Mutations in a minibinder against a MazG-like nucleotide pyrophosphohydrolase family protein

Target sequence: MAVRPTEKWRHDADVLWRRPEPLLELIDEAFGAFEGEVAGLGEDPDDEKVFDVIRRVVVELNVLDQEHGAAFDEVDRADLCAYIEEVLTEHGIDLPALAERRGIKPSEITDEWREW

Starting binder, 78 residues: SNRPLTKAERLRPTEVLNWSNKAKAIREYVKANGITGELAEKADRIVKRLEKTLAAGEPPSEEFKAEIYALKEALEAQ

All structures and binding effects described here were predicted by computation, not measured.

1. Leu11Phe + Glu76Gln versus the starting design, the first parent: predicted binding favored the parent. In the binder's first helix, Leu11 had rested against target Glu115 and Trp116, whereas Phe11 found no lasting contact. In the third helix, Gln76 kept the hydrogen bonding to the backbone of target Val15 and Leu16 and removed a negative charge near target Asp14. The lost leucine packing seemed the likelier cost, and neither mutation was kept.

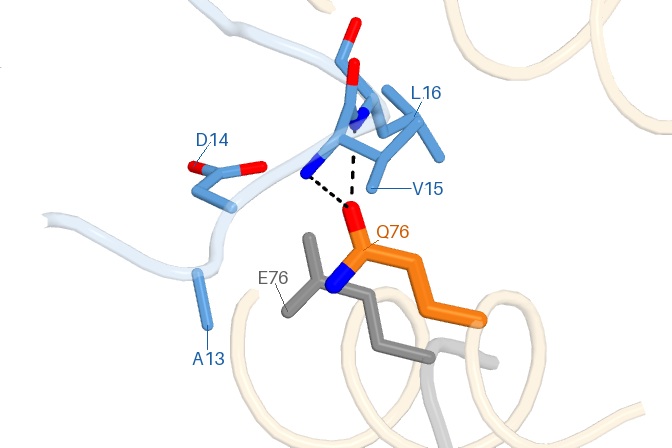
Glu76Gln beside target Asp14, Val15 and Leu16, with the old side chain gray, the new one orange and target residues blue. The close-ups each come from a single predicted structure, whose polar contacts are dashed; a bond that most other predictions lack is treated as absent in the text.

2. The Asn21Gln + Ile26Asp + Lys72Arg variant was predicted to engage the target far less strongly than the parent, and was dropped. Gln21 still bonded to the backbone of target Gly69, and Arg72 retained the salt bridge to target Asp14. Asp26 traded isoleucine's packing against target Leu16 and Trp17 for a hydrogen bond to that tryptophan. Placing a carboxylate against this hydrophobic pair probably cost more than the bond repaid.

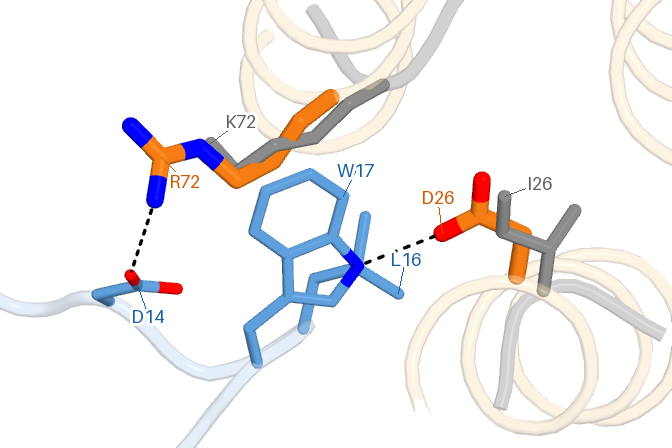
Lys72Arg and Ile26Asp with target Asp14, Leu16 and Trp17.

3. Once Lys22Ile + Glu62Ile was introduced, the predicted interaction was severely undermined, with no reliable placement of the binder. The parent stayed. Its Lys22 lay against target Trp17 and formed a salt bridge with target Asp73, a double role that isoleucine could not fill. Removing the charge of binder Glu62 near target Glu74 did not rescue the design.

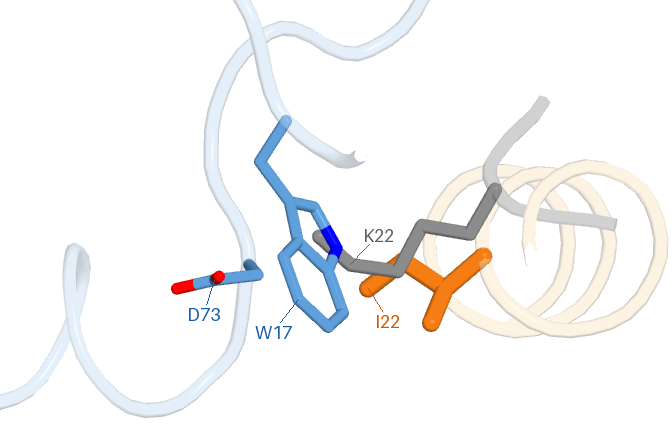
Lys22Ile with target Trp17 and Asp73.

4. For Lys65Ala + Tyr69Lys, the computed outcome was a binder likely looser than the parent, which was retained. Both original third-helix residues had held target Glu74, Lys65 by a salt bridge and Tyr69 by a hydrogen bond. Ala65 made no stable contact, and Lys69 only lay against target Trp17. Leaving Glu74 without these partners plausibly explained the loss.

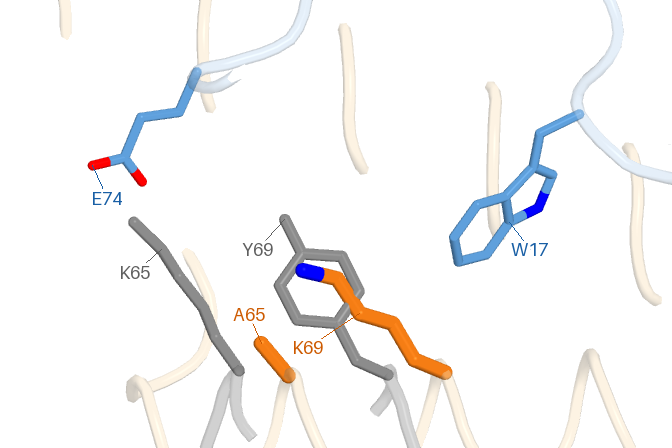
Tyr69Lys and Lys65Ala with target Trp17 and Glu74.

5. Given Lys7Val + Arg10His + Leu17Ile, predicted binding dropped, and the parent stood. Val7 still touched target Asp111 but could not form lysine's salt bridge. His10 lost arginine's hydrogen bond to the Asp111 backbone and only grazed target Glu115, while Ile17 preserved contact with target Ala70. The target's acidic C-terminal stretch appeared to suit long, positive side chains.

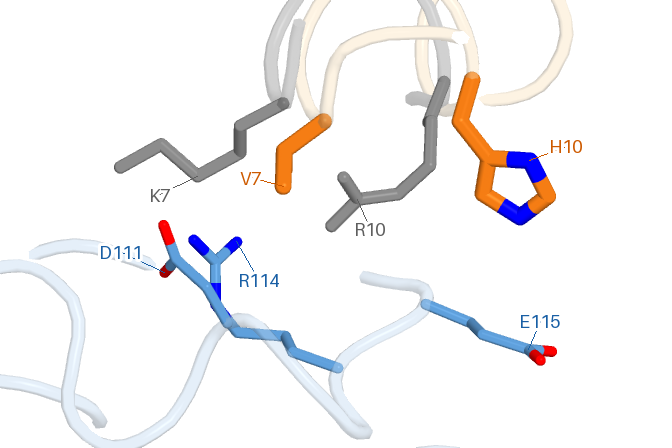
Lys7Val and Arg10His with target Asp111, Arg114 and Glu115.

6. Thr14Gln + Lys22Glu versus the parent: a large predicted advantage to the parent, which remained. The variant had no dependable bound arrangement. Binder Thr14 had only brushed target Asp65, Ala70 and Glu115, so suspicion fell mainly on Glu22, which would put a negative charge where lysine had paired with target Asp73.

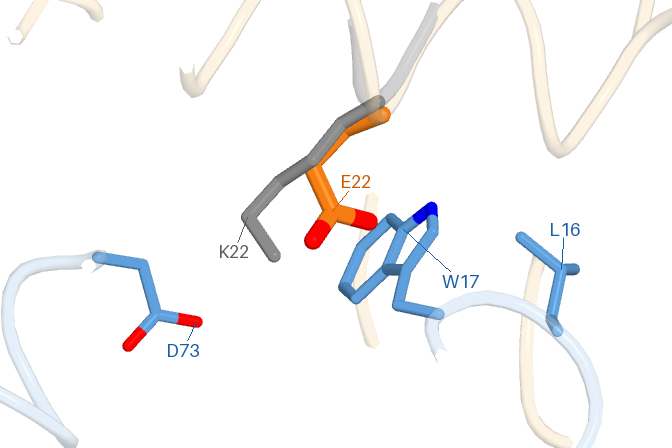
Lys22Glu, overlaid on the parent's pose, with target Leu16, Trp17 and Asp73.

7. The Tyr29Trp + Lys72Asn variant engaged the target much less strongly than the parent in the prediction, and was set aside. Trp29 extended tyrosine's contact with target Leu16 to Val15. Asn72 still met target Leu16 and Trp17 but offered Asp14 a neutral hydrogen bond in place of a salt bridge. Either the lost charge or the larger ring could have been responsible.

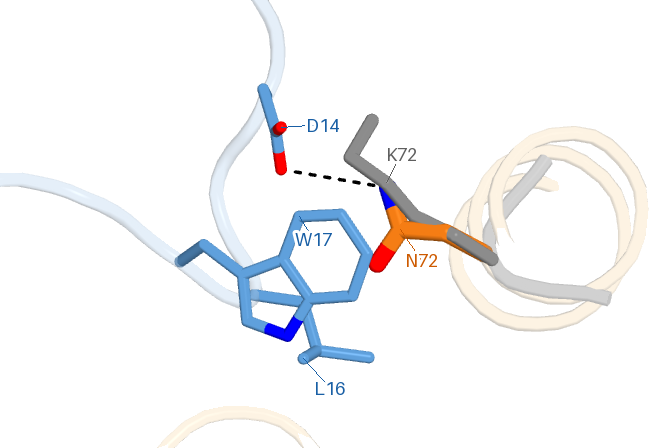
Lys72Asn with target Asp14, Leu16 and Trp17.

8. With Thr14Ile + Tyr29Trp + Leu75Tyr in place, the modelled interaction was greatly weakened, leaving the parent unchanged. No trustworthy complex emerged, so the cause stayed uncertain. Binder Tyr29 and Leu75 both bordered target Leu16, and enlarging them together may have crowded it. Ile14 also lacked a polar group for nearby target Asp65.

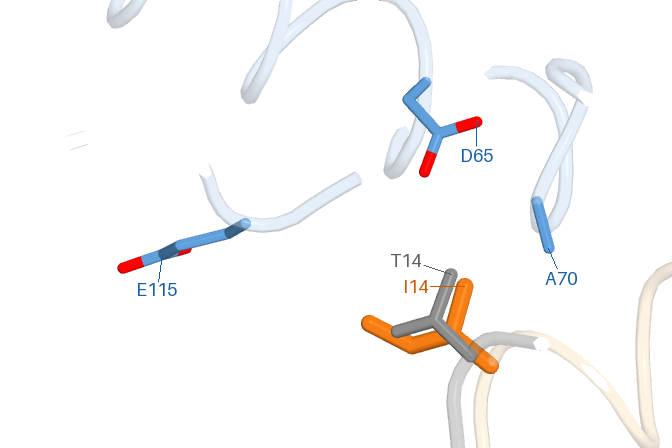
Thr14Ile with target Asp65, Ala70 and Glu115.

9. For Thr14His + Asn21Trp + Glu58Met, the computed outcome was a binder likely tighter than the parent. Where threonine had hardly reached the target, His14 hydrogen-bonded to target Asp65 and nestled against Ala70 and Trp116, a setting suited to a polar ring. Trp21 exchanged the bond to the target's Gly69 backbone for one to Ala70 and leaned on target Trp17. Position 58, in a binder loop, made no lasting contact before or after. No mutation was isolated, and all three entered the new parent.

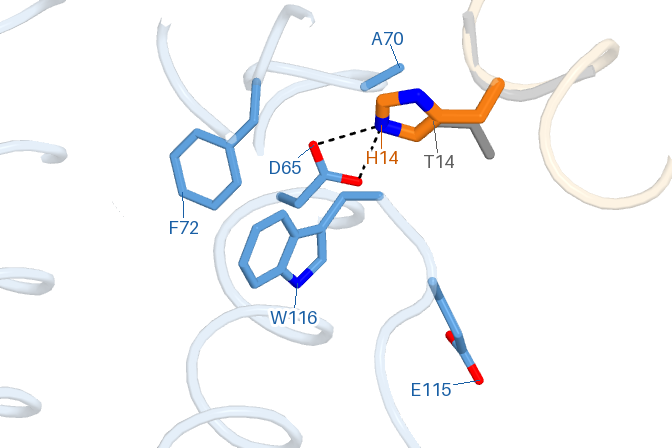
Thr14His with target Asp65, Ala70, Phe72, Glu115 and Trp116.

10. Given Asn18Leu + Glu76Trp, predicted binding fell steeply, and both were discarded. Binder Asn18 had hydrogen-bonded to the backbone of target Ala70 and Ala71; leucine could only rest against that loop. Trp76 touched target Ala13 and Val15 but gave up glutamate's bonds to the Val15 and Leu16 backbone. Nonpolar contact seemed a poor replacement for hydrogen bonds along these target loops.

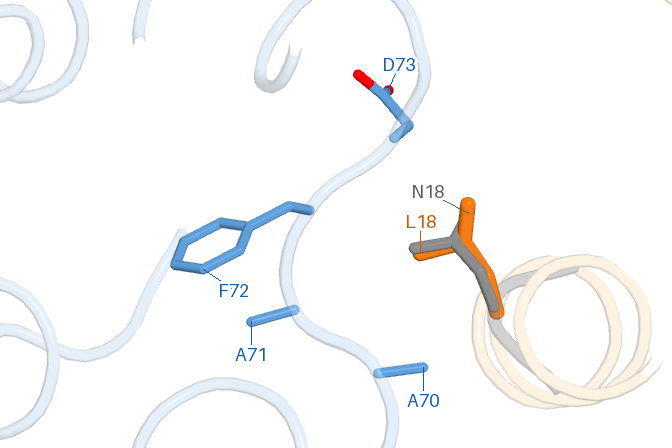
Asn18Leu with target Ala70, Ala71, Phe72 and Asp73.

11. Leu17Met + Leu75Pro + Glu76Asp versus the parent: predicted binding strongly favored the parent, which was kept. Met17 sat more firmly against target Ala70, but Pro75 and Asp76 both lost hold of the target loop around Leu16, and the binder shifted. Proline probably disturbed the end of the third helix, and aspartate may have been too short to reach the target backbone.

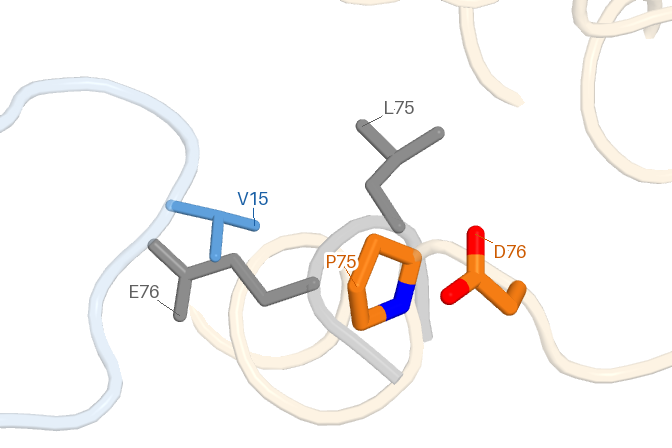
Glu76Asp and Leu75Pro near target Val15, with the old binder overlaid on the new pose.

12. The Ile26Phe + Lys72Arg + Leu75Phe variant was expected to engage the target far less strongly than the parent, and was not adopted. All three positions kept their partners among target Asp14, Leu16 and Trp17, so local contacts did not explain the result. Farther away, binder Lys7 and Leu11 lost packing against target Asp111 and Glu115, perhaps because the bulkier residues altered how the binder sat.

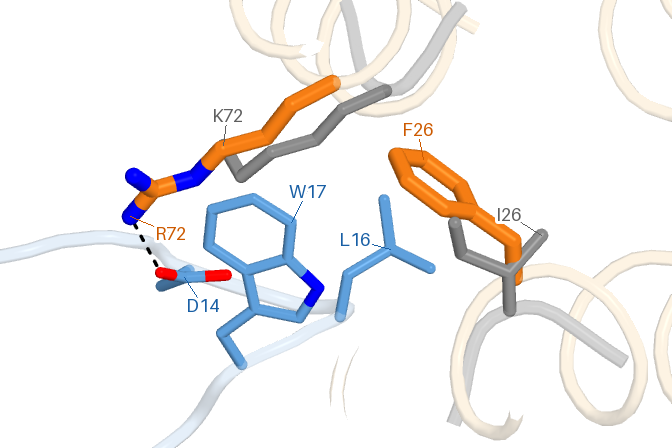
Lys72Arg and Ile26Phe with target Asp14, Leu16 and Trp17.

13. Once Leu11Glu + Lys22His + Ala25Ser was introduced, the predicted interaction was badly undermined and no credible docking remained. The parent carried on. Glu11 would bring negative charge beside target Glu115, while His22, shorter than lysine and mostly neutral, would pair poorly with target Asp73. Ser25 added polarity where alanine had skimmed target Leu16 and Trp17. These possible costs could not be separated.

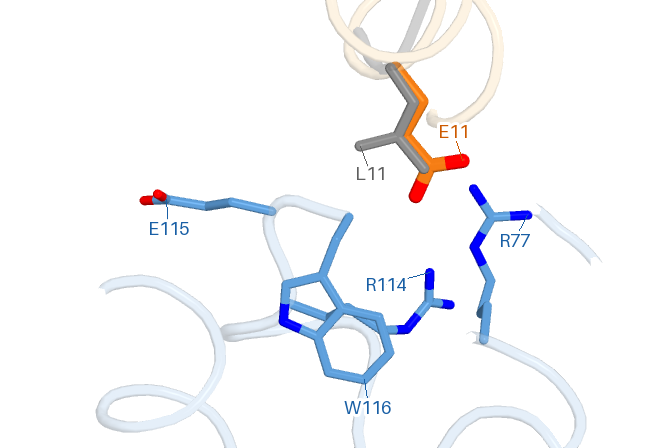
Leu11Glu, overlaid on the parent's pose, with target Arg77, Arg114, Glu115 and Trp116.

14. For Tyr29Trp + Lys65Met, the computed outcome was a binder likely much looser than the parent, so neither went forward. Trp29 again reached target Val15 as well as Leu16, while uncharged Met65 forfeited the salt bridge to target Glu74. That loss echoed design 4, although Trp29, present in the poorly faring designs 7 and 8, was also suspect.

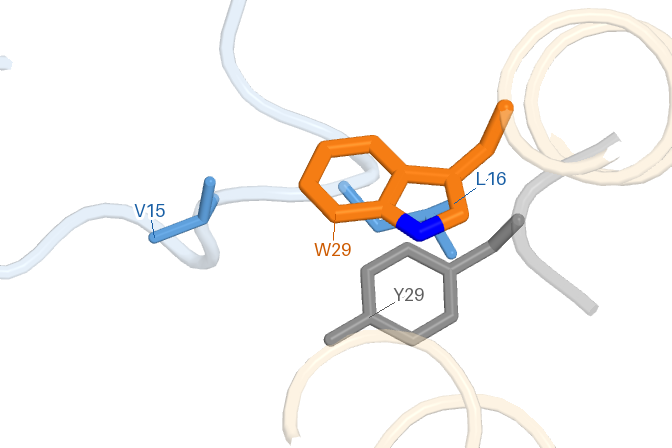
Tyr29Trp with target Val15 and Leu16.

15. Given Leu11Arg + Asn18Met + Lys72Trp, predicted binding dropped sharply, and the parent was retained. The binder's position became too uncertain to assign new contacts. Met18 lacked asparagine's amide for bonding to the target's Ala70 and Ala71 backbone, Trp72 had no charge for target Asp14, and Arg11 replaced the leucine against target Trp116. Any of these could have contributed.

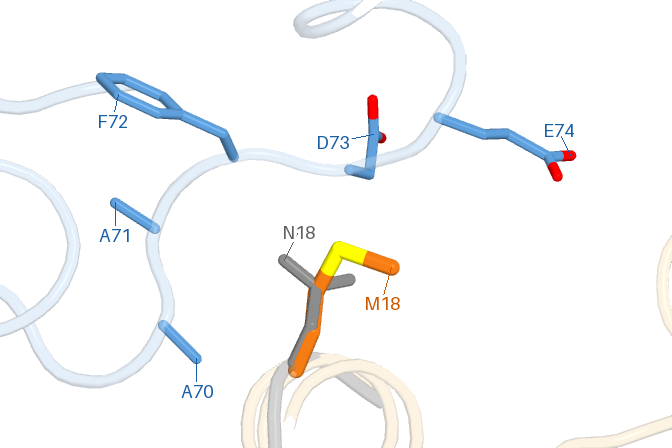
Asn18Met, overlaid on the parent's pose, with target Ala70, Ala71, Phe72, Asp73 and Glu74.

16. Lys7Glu + Lys72Met versus the parent: a wide predicted advantage to the parent, which stayed. Glu7 lost lysine's hydrogen bonds to the backbone of target Asp111 and Arg114. Met72 kept the packing against target Leu16 and Trp17 but not the salt bridge to Asp14, and the binder moved. Stripping positive charge from both ends of an interface with such acidic partners was the probable cause.

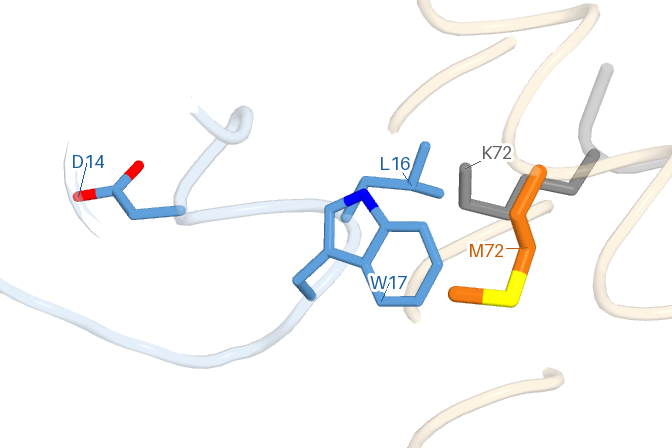
Lys72Met with target Asp14, Leu16 and Trp17.

17. The Pro13Ala + Trp21Asn variant was predicted to engage the target more strongly than the parent, and both mutations were kept. The restored Asn21 gave up contact with target Trp17 and the Ala70 backbone, bonding again to the Gly69 backbone. Neither residue at binder position 13 made lasting target contact, but alanine may have steadied the first helix. Along that helix, Arg10 gained a salt bridge to target Glu115, Lys7 a bond to the target's Glu112 backbone, and Leu17 closer contact with target Ala70. The two mutations shared the credit.

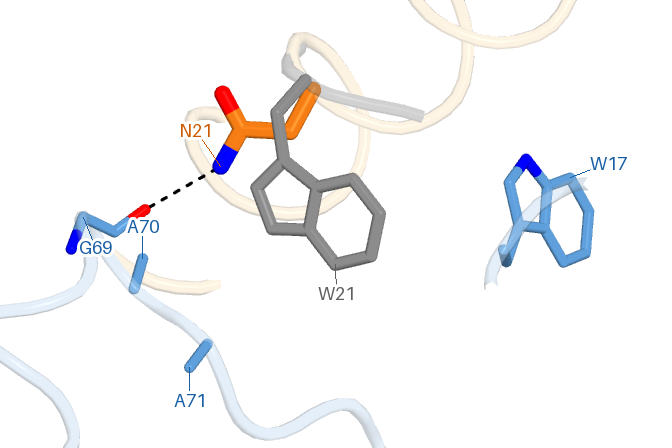
Trp21Asn with target Trp17, Gly69, Ala70 and Ala71.

Design 17 was the best overall, with a confidently modelled interface and far better predicted binding than the start. It differed from the starting binder by Pro13Ala + Thr14His + Glu58Met, and only His14 among these held the target directly.

Final sequence: SNRPLTKAERLRAHEVLNWSNKAKAIREYVKANGITGELAEKADRIVKRLEKTLAAGMPPSEEFKAEIYALKEALEAQ

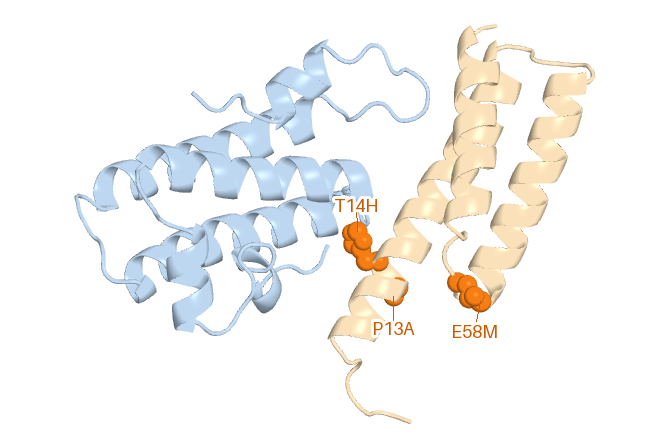
The final complex, with the target pale blue, the binder pale orange and side chains that differ from the start as orange spheres.

Because mutations always came in groups, the preferences at single positions remained inferences. Around target Leu16 and Trp17, the predictions favored the existing hydrophobic cradle of binder Ile26, Tyr29, Ile68, Tyr69 and Leu75. They also favored lysines at binder positions 22, 65 and 72, pairing with target Asp73, Glu74 and Asp14. At 22 and 72, lysine's hydrocarbon stem covered Trp17 as well.

The target's exposed loop backbone was best served by polar binder side chains: Asn18 for Ala70, Asn21 for Gly69, and Glu76 for Val15 and Leu16. Toward the target's C-terminus, the predictions favored positive Lys7 and Arg10 and aliphatic Leu11 on the binder. Its first helix did best with His14 bridging target Asp65 and Trp116, and with alanine at 13.

The predictions disfavored designs that neutralized or reversed the lysine charges, put acid or larger rings into the hydrophobic cradle, replaced backbone-bonding side chains with nonpolar ones, or placed proline in the third helix.